Interviewer: The target is a DUF2255 family protein from Agromyces: MATDDDLTEFLRVTDVVRIVTTTRDGRTIATPIWAVDVDGASFIRSEYGHDAKWFRRATRNPGVGFETPAGIRAVELQVIDGADPLEAAVDEALRAKYGHRRASLAAMLTPLAHGTTQRVVPLGRPL

The starting antibody Fv, numbered sequentially along each chain, is: VH: QVQLVQSGAEVKKPGSSVKVSCKASGYSFLDSAIEWVRQAPGQGLEWMGIIYPADGGTDYNQRFKGRVTITADESTSTAYMELSSLRSEDTAVYYCARHSVIRGVLDVLWGQGTLVTVSS VL: DIVMTQTPLSLSVTPGQPASISCRSSQSLENSYSKKAFHWYLQKPGQSPQLLIYEVSNRYSGVPDRFSGSGSGTDFTLKISRVEAEDVGVYYCMQSFKGPATFGQGTKLEIK

Here is the predicted structure of the unmutated complex.
Amino acid sequence: MATDDDLTEFLRVTDVVRIVTTTRDGRTIATPIWAVDVDGASFIRSEYGHDAKWFRRATRNPGVGFETPAGIRAVELQVIDGADPLEAAVDEALRAKYGHRRASLAAMLTPLAHGTTQRVVPLGRPL
Amino acid sequence: QVQLVQSGAEVKKPGSSVKVSCKASGYSFLDSAIEWVRQAPGQGLEWMGIIYPADGGTDYNQRFKGRVTITADESTSTAYMELSSLRSEDTAVYYCARHSVIRGVLDVLWGQGTLVTVSS
Amino acid sequence: DIVMTQTPLSLSVTPGQPASISCRSSQSLENSYSKKAFHWYLQKPGQSPQLLIYEVSNRYSGVPDRFSGSGSGTDFTLKISRVEAEDVGVYYCMQSFKGPATFGQGTKLEIK
């Protein structure tokens, strides 16, 4: 699970993944979040919108990754335009993967959550 | 504190349609899921379908596909379930249930139920 | 459709005694990322159903700790450590693993 393909597959099949974000003083914090796959690319979204602490850390500070069995893998996050057709595809992937958690899924489908959709880009290295 | 209020009991003839409303008083209509469940007299619970009001997405029990339509109106915070081509075996109490997360806590509320009687 | 089979269908219990209800699914309710798509509901006489236990073992808000849920795969159990008069009603298991969601046929709990 040390290649970019391994990370993408891990994010696709794992129920709750742990995003690792970094504080200004260099500490790392792992936060449970959801991740989905759309055509071989990984996407994440914040249930609490822009006010989530992990989301703020990820946007303010360098050093973002995901915990995997092979260690913490570094990634870059790319913001998705709210009008991008990918938002609808992410919605469908969320329904397919997380439809059994109806209340939490409903929160992920709101305009608040949509404004936080990000593509996960593996950097091919440990964090 | 939040209650789902459903429309009143109905008596219908076979072949007609019924539309039951489910009004969510309070908050969080758009960030909730609304399910419909029915219960025939003396029988168990049967899942009919679900709507996510934020994007209008629905999923239906295939036993009802083609006869059931679930909709939501954000402006009135009201979900609707319409069942067409009614048969006597559709006589049941129809319930709506709202699933939401409020301040990090799961909240599941039920409507009081709507009795629909189908008879000639 | 996933069939949910409850046993027993009826239970008559002396107040203060334990009760146990089993629910079996016709197929496993878990895969690599979903292991908790199973729930218990209670319908008290003359009332709408209410959520009792969600995601196998979590008590819904306001549910007393004498209720507990457990299980995995195809086999799930609801236990009431000491039955009280207010526990009377019909208990339903429910799966949300695969559409359509399905309920068990119900277990009626009565006080002896």

Every structure and binding outcome here is computed rather than measured.

How is binding affected by changing heavy tyrosine 52 to leucine?

Designer: Very negatively, the predictions say. Heavy Tyr52, in CDR-H2, lies against the target's helical residues Leu105, Ala106 and Leu109. With leucine, the antibody has no reliable placement. Leucine is hydrophobic too, so this patch may need the breadth of the tyrosine ring. The starting design remains the current lead.

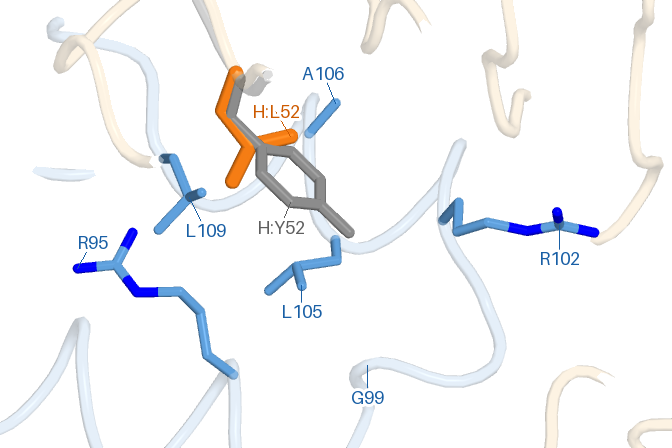
Heavy tyrosine 52 (gray) to leucine (orange), overlaid on the earlier pose, with target Leu105, Ala106 and Leu109 in blue. Each close-up shows one of several predicted models, with close polar atoms joined by dashes; the description keeps to bonds found in a majority of the models.

Interviewer: Say whether heavy glycine 104 to alanine hurts or helps binding.

Designer: It hurts predicted binding badly. Heavy Gly104, in CDR-H3, only grazes the target's Tyr48, yet the mutant cannot be positioned with confidence. That faint contact explains little. Perhaps the loop needs a backbone shape that glycine allows, or lacks room for a methyl group.

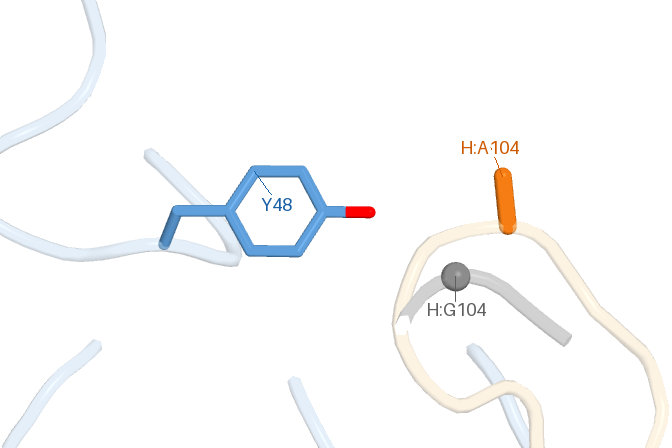
Heavy glycine 104 to alanine, overlaid on the earlier pose, with target Tyr48.

Interviewer: What does heavy aspartate 31 to arginine do to the strength of the complex?

Designer: It is predicted to strengthen it. The aspartate, in CDR-H1, merely brushes the target's Ala103, Ala106, Ala107 and Thr110. Arginine, longer and positively charged, reaches target Glu47, forming a salt bridge and a hydrogen bond to its backbone, which probably accounts for the gain. Light Glu55 also comes to rest against target Arg101. This mutant becomes the current lead.

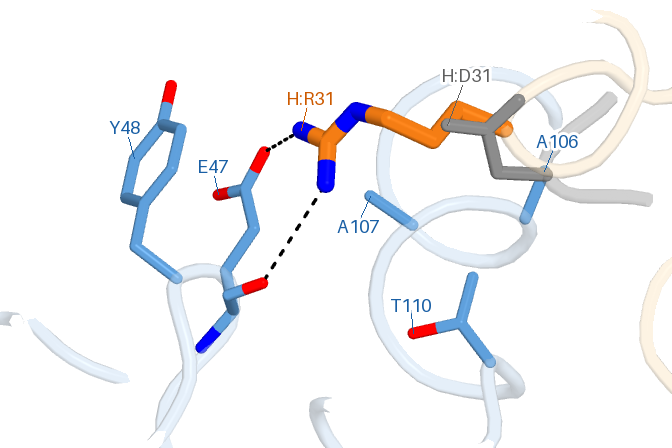
Heavy aspartate 31 to arginine, with target Glu47, Ala106, Ala107 and Thr110.

Interviewer: Does heavy tyrosine 52 to arginine compromise recognition of the target?

Designer: Yes, modelled recognition is severely compromised. Tyrosine covers the target's Leu105, Ala106 and Leu109, whereas arginine yields no dependable binding arrangement. A flexible, charged side chain is presumably a poor match for that nonpolar surface.

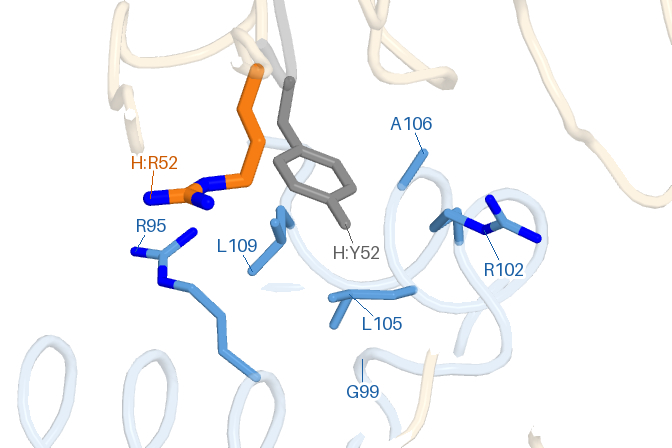
Heavy tyrosine 52 to arginine, overlaid on the earlier pose, with target Leu105, Ala106 and Leu109.

Interviewer: How is binding affected by light serine 34 to alanine?

Designer: Positively, in the predictions. The serine, in CDR-L1, hydrogen-bonds to the target's His100. Alanine sits against that histidine instead, and nearby light Ser32 gains a hydrogen bond to the backbone of target Val13. There are losses too: heavy His99 leaves target Arg102, and light Glu55 gives up its packing and salt bridge with target Arg101. A better seating of CDR-L1 may outweigh them. The current lead now carries light Ala34 along with heavy Arg31.

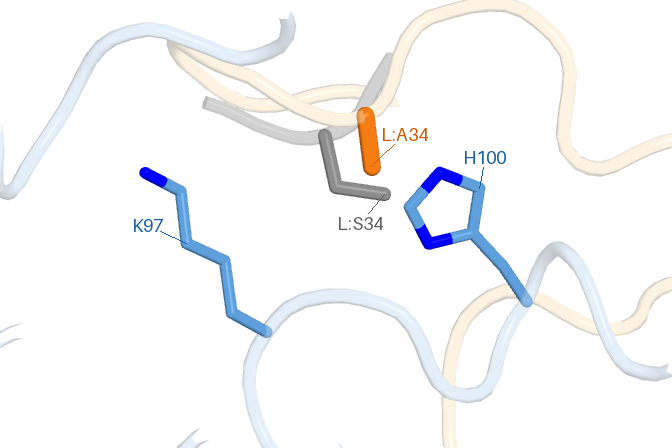
Light serine 34 to alanine, with target Lys97 and His100.

Interviewer: Does heavy serine 100 to methionine hurt or help?

Designer: Neither, as computed binding is about the same. Both side chains at this CDR-H3 position just skim the target's Ala103, so methionine's extra length appears to find nothing useful. The current lead keeps serine.

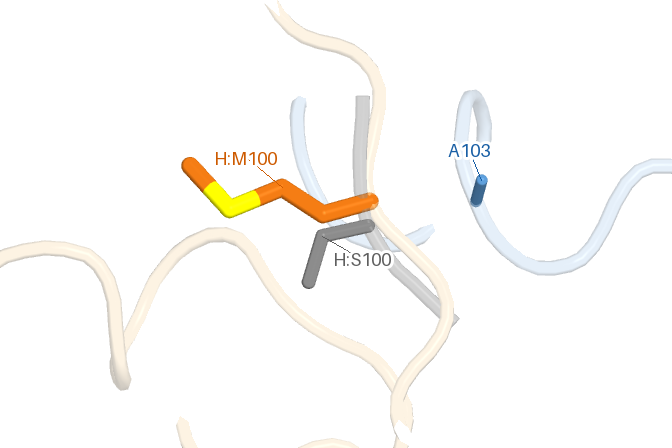
Heavy serine 100 to methionine, with target Ala103.

Interviewer: What does heavy serine 32 to proline do to the strength of the complex?

Designer: It is expected to weaken it greatly. Heavy Ser32 has only a glancing contact with the target's Ala106, but with proline the whole placement becomes uncertain. Proline restricts the backbone and lacks an amide hydrogen, so it may distort CDR-H1 between two residues that do engage the target, heavy Arg31 and Ala33.

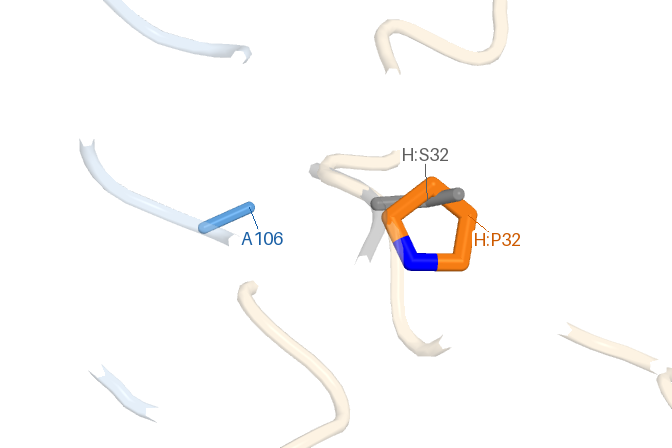
Heavy serine 32 to proline, with target Ala106.

Interviewer: Does light serine 96 to threonine compromise recognition?

Designer: No, predicted recognition is essentially unaffected. Light Ser96, in CDR-L3, rests on the target's His100 and hydrogen-bonds to its backbone. Threonine, which also has a hydroxyl, keeps both interactions. Both it and light Met94 pick up contact with target Arg102, without evident benefit, so serine stays.

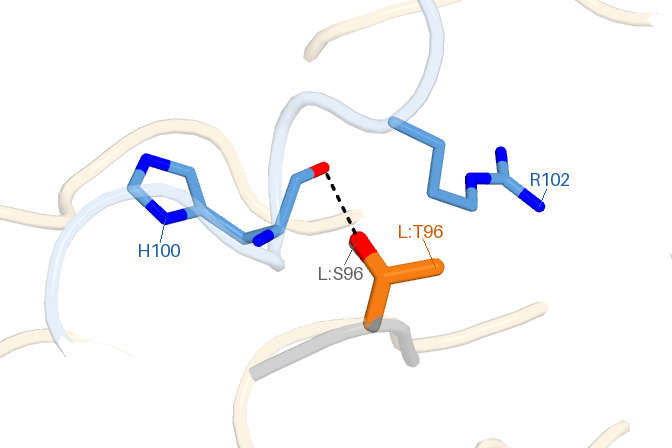
Light serine 96 to threonine, with target His100 and Arg102.

Interviewer: How is binding affected by heavy arginine 31 to tyrosine?

Designer: Negatively, and the computed drop is large. In the current lead, arginine pairs with the target's Glu47 and leans on its Thr110. Tyrosine keeps the threonine contact but cannot form the salt bridge. That suggests this position benefits from positive charge, which bulk alone cannot replace.

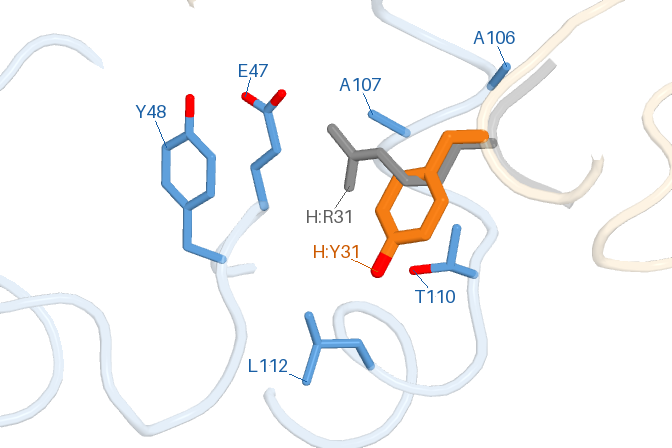
Heavy arginine 31 to tyrosine, with target Glu47, Ala107 and Thr110.

Interviewer: Say whether light methionine 94 to valine hurts or helps.

Designer: It hurts, according to the predictions. Light Met94, in CDR-L3, just reaches the target's Arg102, while the shorter valine makes no consistent target contact. Heavy His99 gains packing against that arginine, but heavy Glu35 loses it. The hydrogen bond from light Ser32 to target Val13 also goes, as does the contact of light Ala34 with target His100. Methionine may therefore help position the surrounding interface, and it stays.

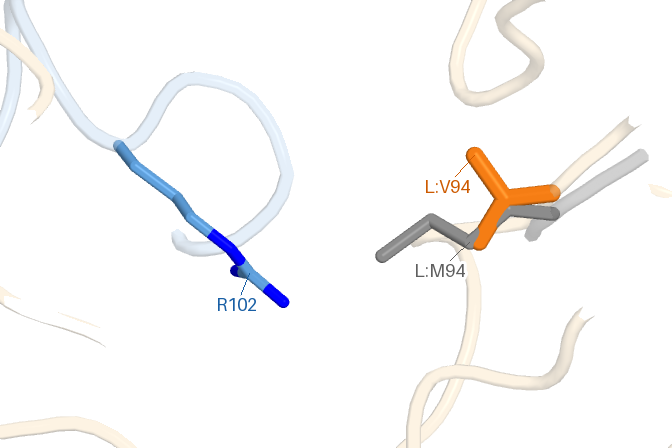
Light methionine 94 to valine, with target Arg102.

Interviewer: What does heavy tyrosine 52 to histidine do to the strength of the complex?

Designer: It sharply weakens the modelled complex. Tyrosine's fit against the target's Leu105, Ala106 and Leu109 gives way to an unresolved binding position. Histidine is aromatic, but smaller and more polar. Taken with leucine and arginine, it suggests that this patch prefers a large, mostly nonpolar ring.

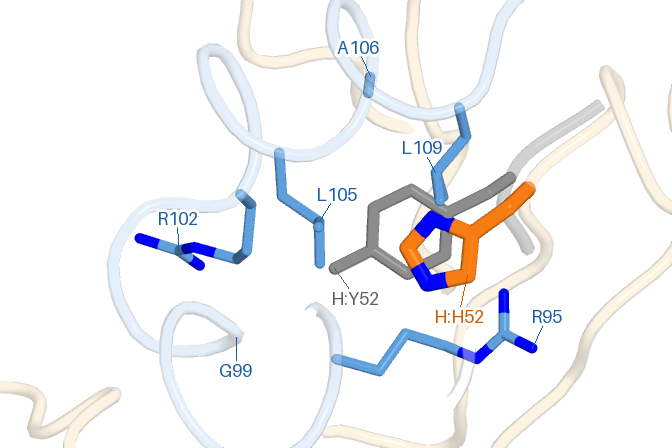
Heavy tyrosine 52 to histidine, overlaid on the earlier pose, with target Leu105, Ala106 and Leu109.

Interviewer: Does heavy aspartate 55 to leucine compromise recognition?

Designer: Yes, predicted recognition suffers heavily. Heavy Asp55, in CDR-H2, forms a salt bridge with the target's Arg95 and touches its Leu109, though it also sits near the like charge of target Asp91. Leucine would remove that repulsion, yet no trustworthy complex emerges. A side chain unable to hydrogen-bond is probably ill suited beside these charged residues.

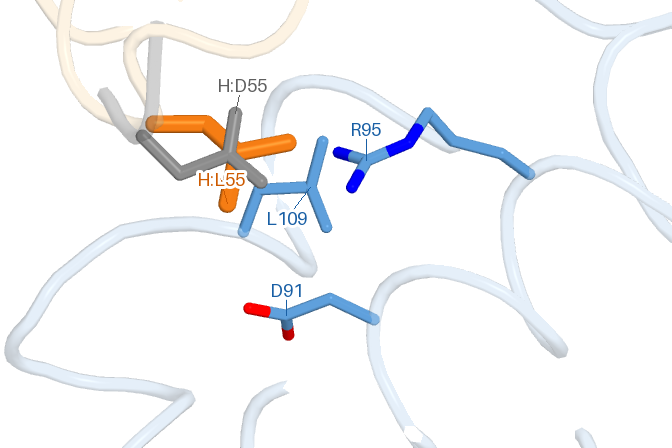
Heavy aspartate 55 to leucine, overlaid on the earlier pose, with target Asp91, Arg95 and Leu109.

Interviewer: How is binding affected by heavy histidine 99 to aspartate?

Designer: Negatively, as modelled. Either residue at this CDR-H3 position contacts the target's Ala103, and aspartate gains no salt bridge to nearby target Arg102. Heavy Tyr52 now meets that arginine, but light Ser32 loses its hydrogen bond to target Val13, and light Ser96 its packing against target His100. The cost may come indirectly, through those light chain losses.

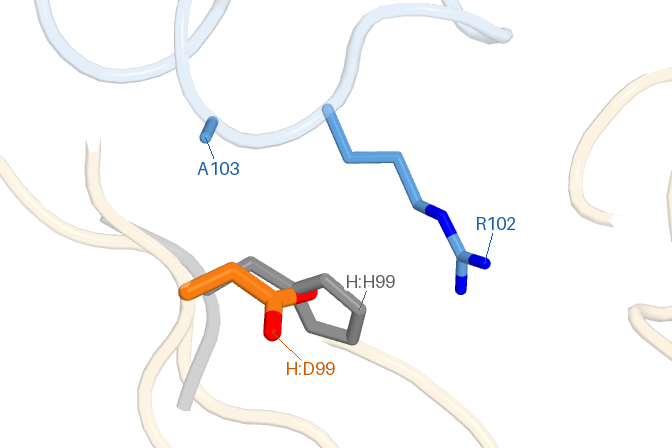
Heavy histidine 99 to aspartate, with target Arg102 and Ala103.

Interviewer: Does heavy aspartate 55 to asparagine hurt or help?

Designer: It helps predicted binding. Asparagine is similar in size but neutral, and it hydrogen-bonds to the target's Asp91, where aspartate faces a like charge. That seems worth more than the lost salt bridge to target Arg95 and contact with target Leu109, even with heavy Ala54 also parting from target Thr110. Given the leucine result, the likely lesson is to remove the charge while keeping the polarity. Heavy Asn55 joins the current lead.

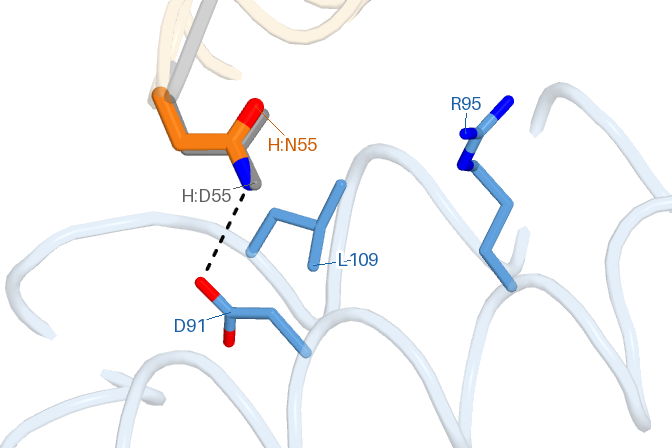
Heavy aspartate 55 to asparagine, with target Asp91, Arg95 and Leu109.

Interviewer: What does light tyrosine 33 to glutamine do to the strength of the complex?

Designer: It is predicted to weaken it. Light Tyr33, in CDR-L1, spans the target's Val13, Asp15 and Lys97. Glutamine still meets the valine and lysine but loses the aspartate, probably because a slender side chain covers less surface than a ring. Tyrosine stays.

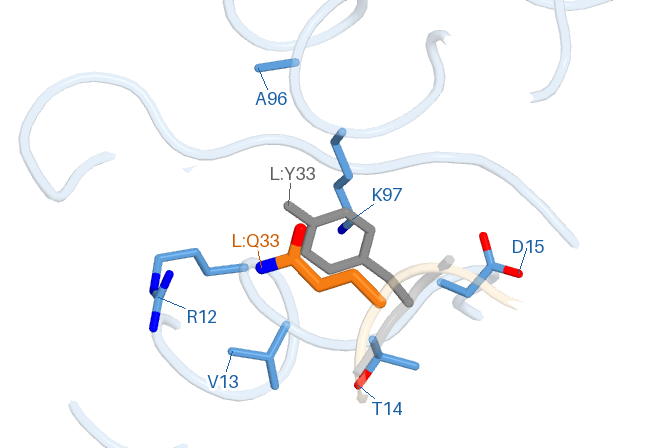
Light tyrosine 33 to glutamine, with target Val13, Asp15 and Lys97.

Interviewer: Does light serine 96 to isoleucine compromise recognition?

Designer: Yes, computed recognition is far poorer. Serine nestles against the target's His100 and bonds to its backbone, while isoleucine leaves the antibody without a convincing placement. Threonine is branched too and is tolerated, so the likelier problem is the missing hydroxyl, the extra bulk, or both.

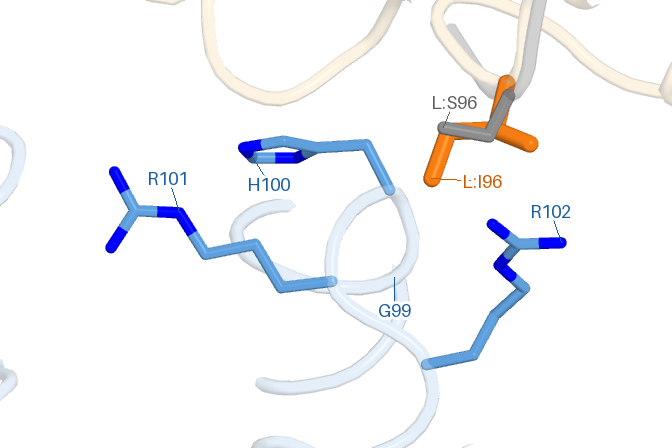
Light serine 96 to isoleucine, overlaid on the earlier pose, with target Gly99, His100, Arg101 and Arg102.

Interviewer: Which design comes out best overall?

Designer: The one combining heavy aspartate 31 to arginine, light serine 34 to alanine and heavy aspartate 55 to asparagine. It is predicted to bind far better than the start, and its interface is modelled with confidence. Its sequence is: VH: QVQLVQSGAEVKKPGSSVKVSCKASGYSFLRSAIEWVRQAPGQGLEWMGIIYPANGGTDYNQRFKGRVTITADESTSTAYMELSSLRSEDTAVYYCARHSVIRGVLDVLWGQGTLVTVSS VL: DIVMTQTPLSLSVTPGQPASISCRSSQSLENSYAKKAFHWYLQKPGQSPQLLIYEVSNRYSGVPDRFSGSGSGTDFTLKISRVEAEDVGVYYCMQSFKGPATFGQGTKLEIK

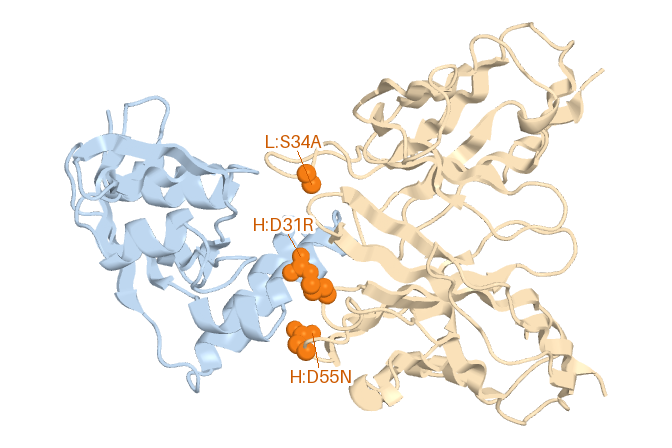
The whole final complex, with the target pale blue, the antibody pale orange, and heavy Arg31, heavy Asn55 and light Ala34 as orange spheres.

Interviewer: What does this target want from a binder?

Designer: On the heavy chain, the predictions favor the broad ring of Tyr52 over the target's Leu105, Ala106 and Leu109, a long positive side chain at 31 for target Glu47, and a neutral hydrogen-bonding one at 55 for target Asp91. Heavy Ala33, Glu35 and Ile50 surround target Arg102, with the glutamate supplying a salt bridge, though no mutant tests them directly.

On the light chain, they favor tyrosine at 33 across the target's Val13, Asp15 and Lys97. Around target His100, they prefer alanine at light 34 and a small hydroxyl-bearing residue at light 96.

They also favor keeping heavy His99, heavy Gly104 and light Met94, although the latter two hardly meet the target. They argue against leucine, arginine or histidine at heavy 52, aspartate or tyrosine at heavy 31, proline at heavy 32, and purely hydrophobic side chains at heavy 55 or light 96, where the target offers polar partners.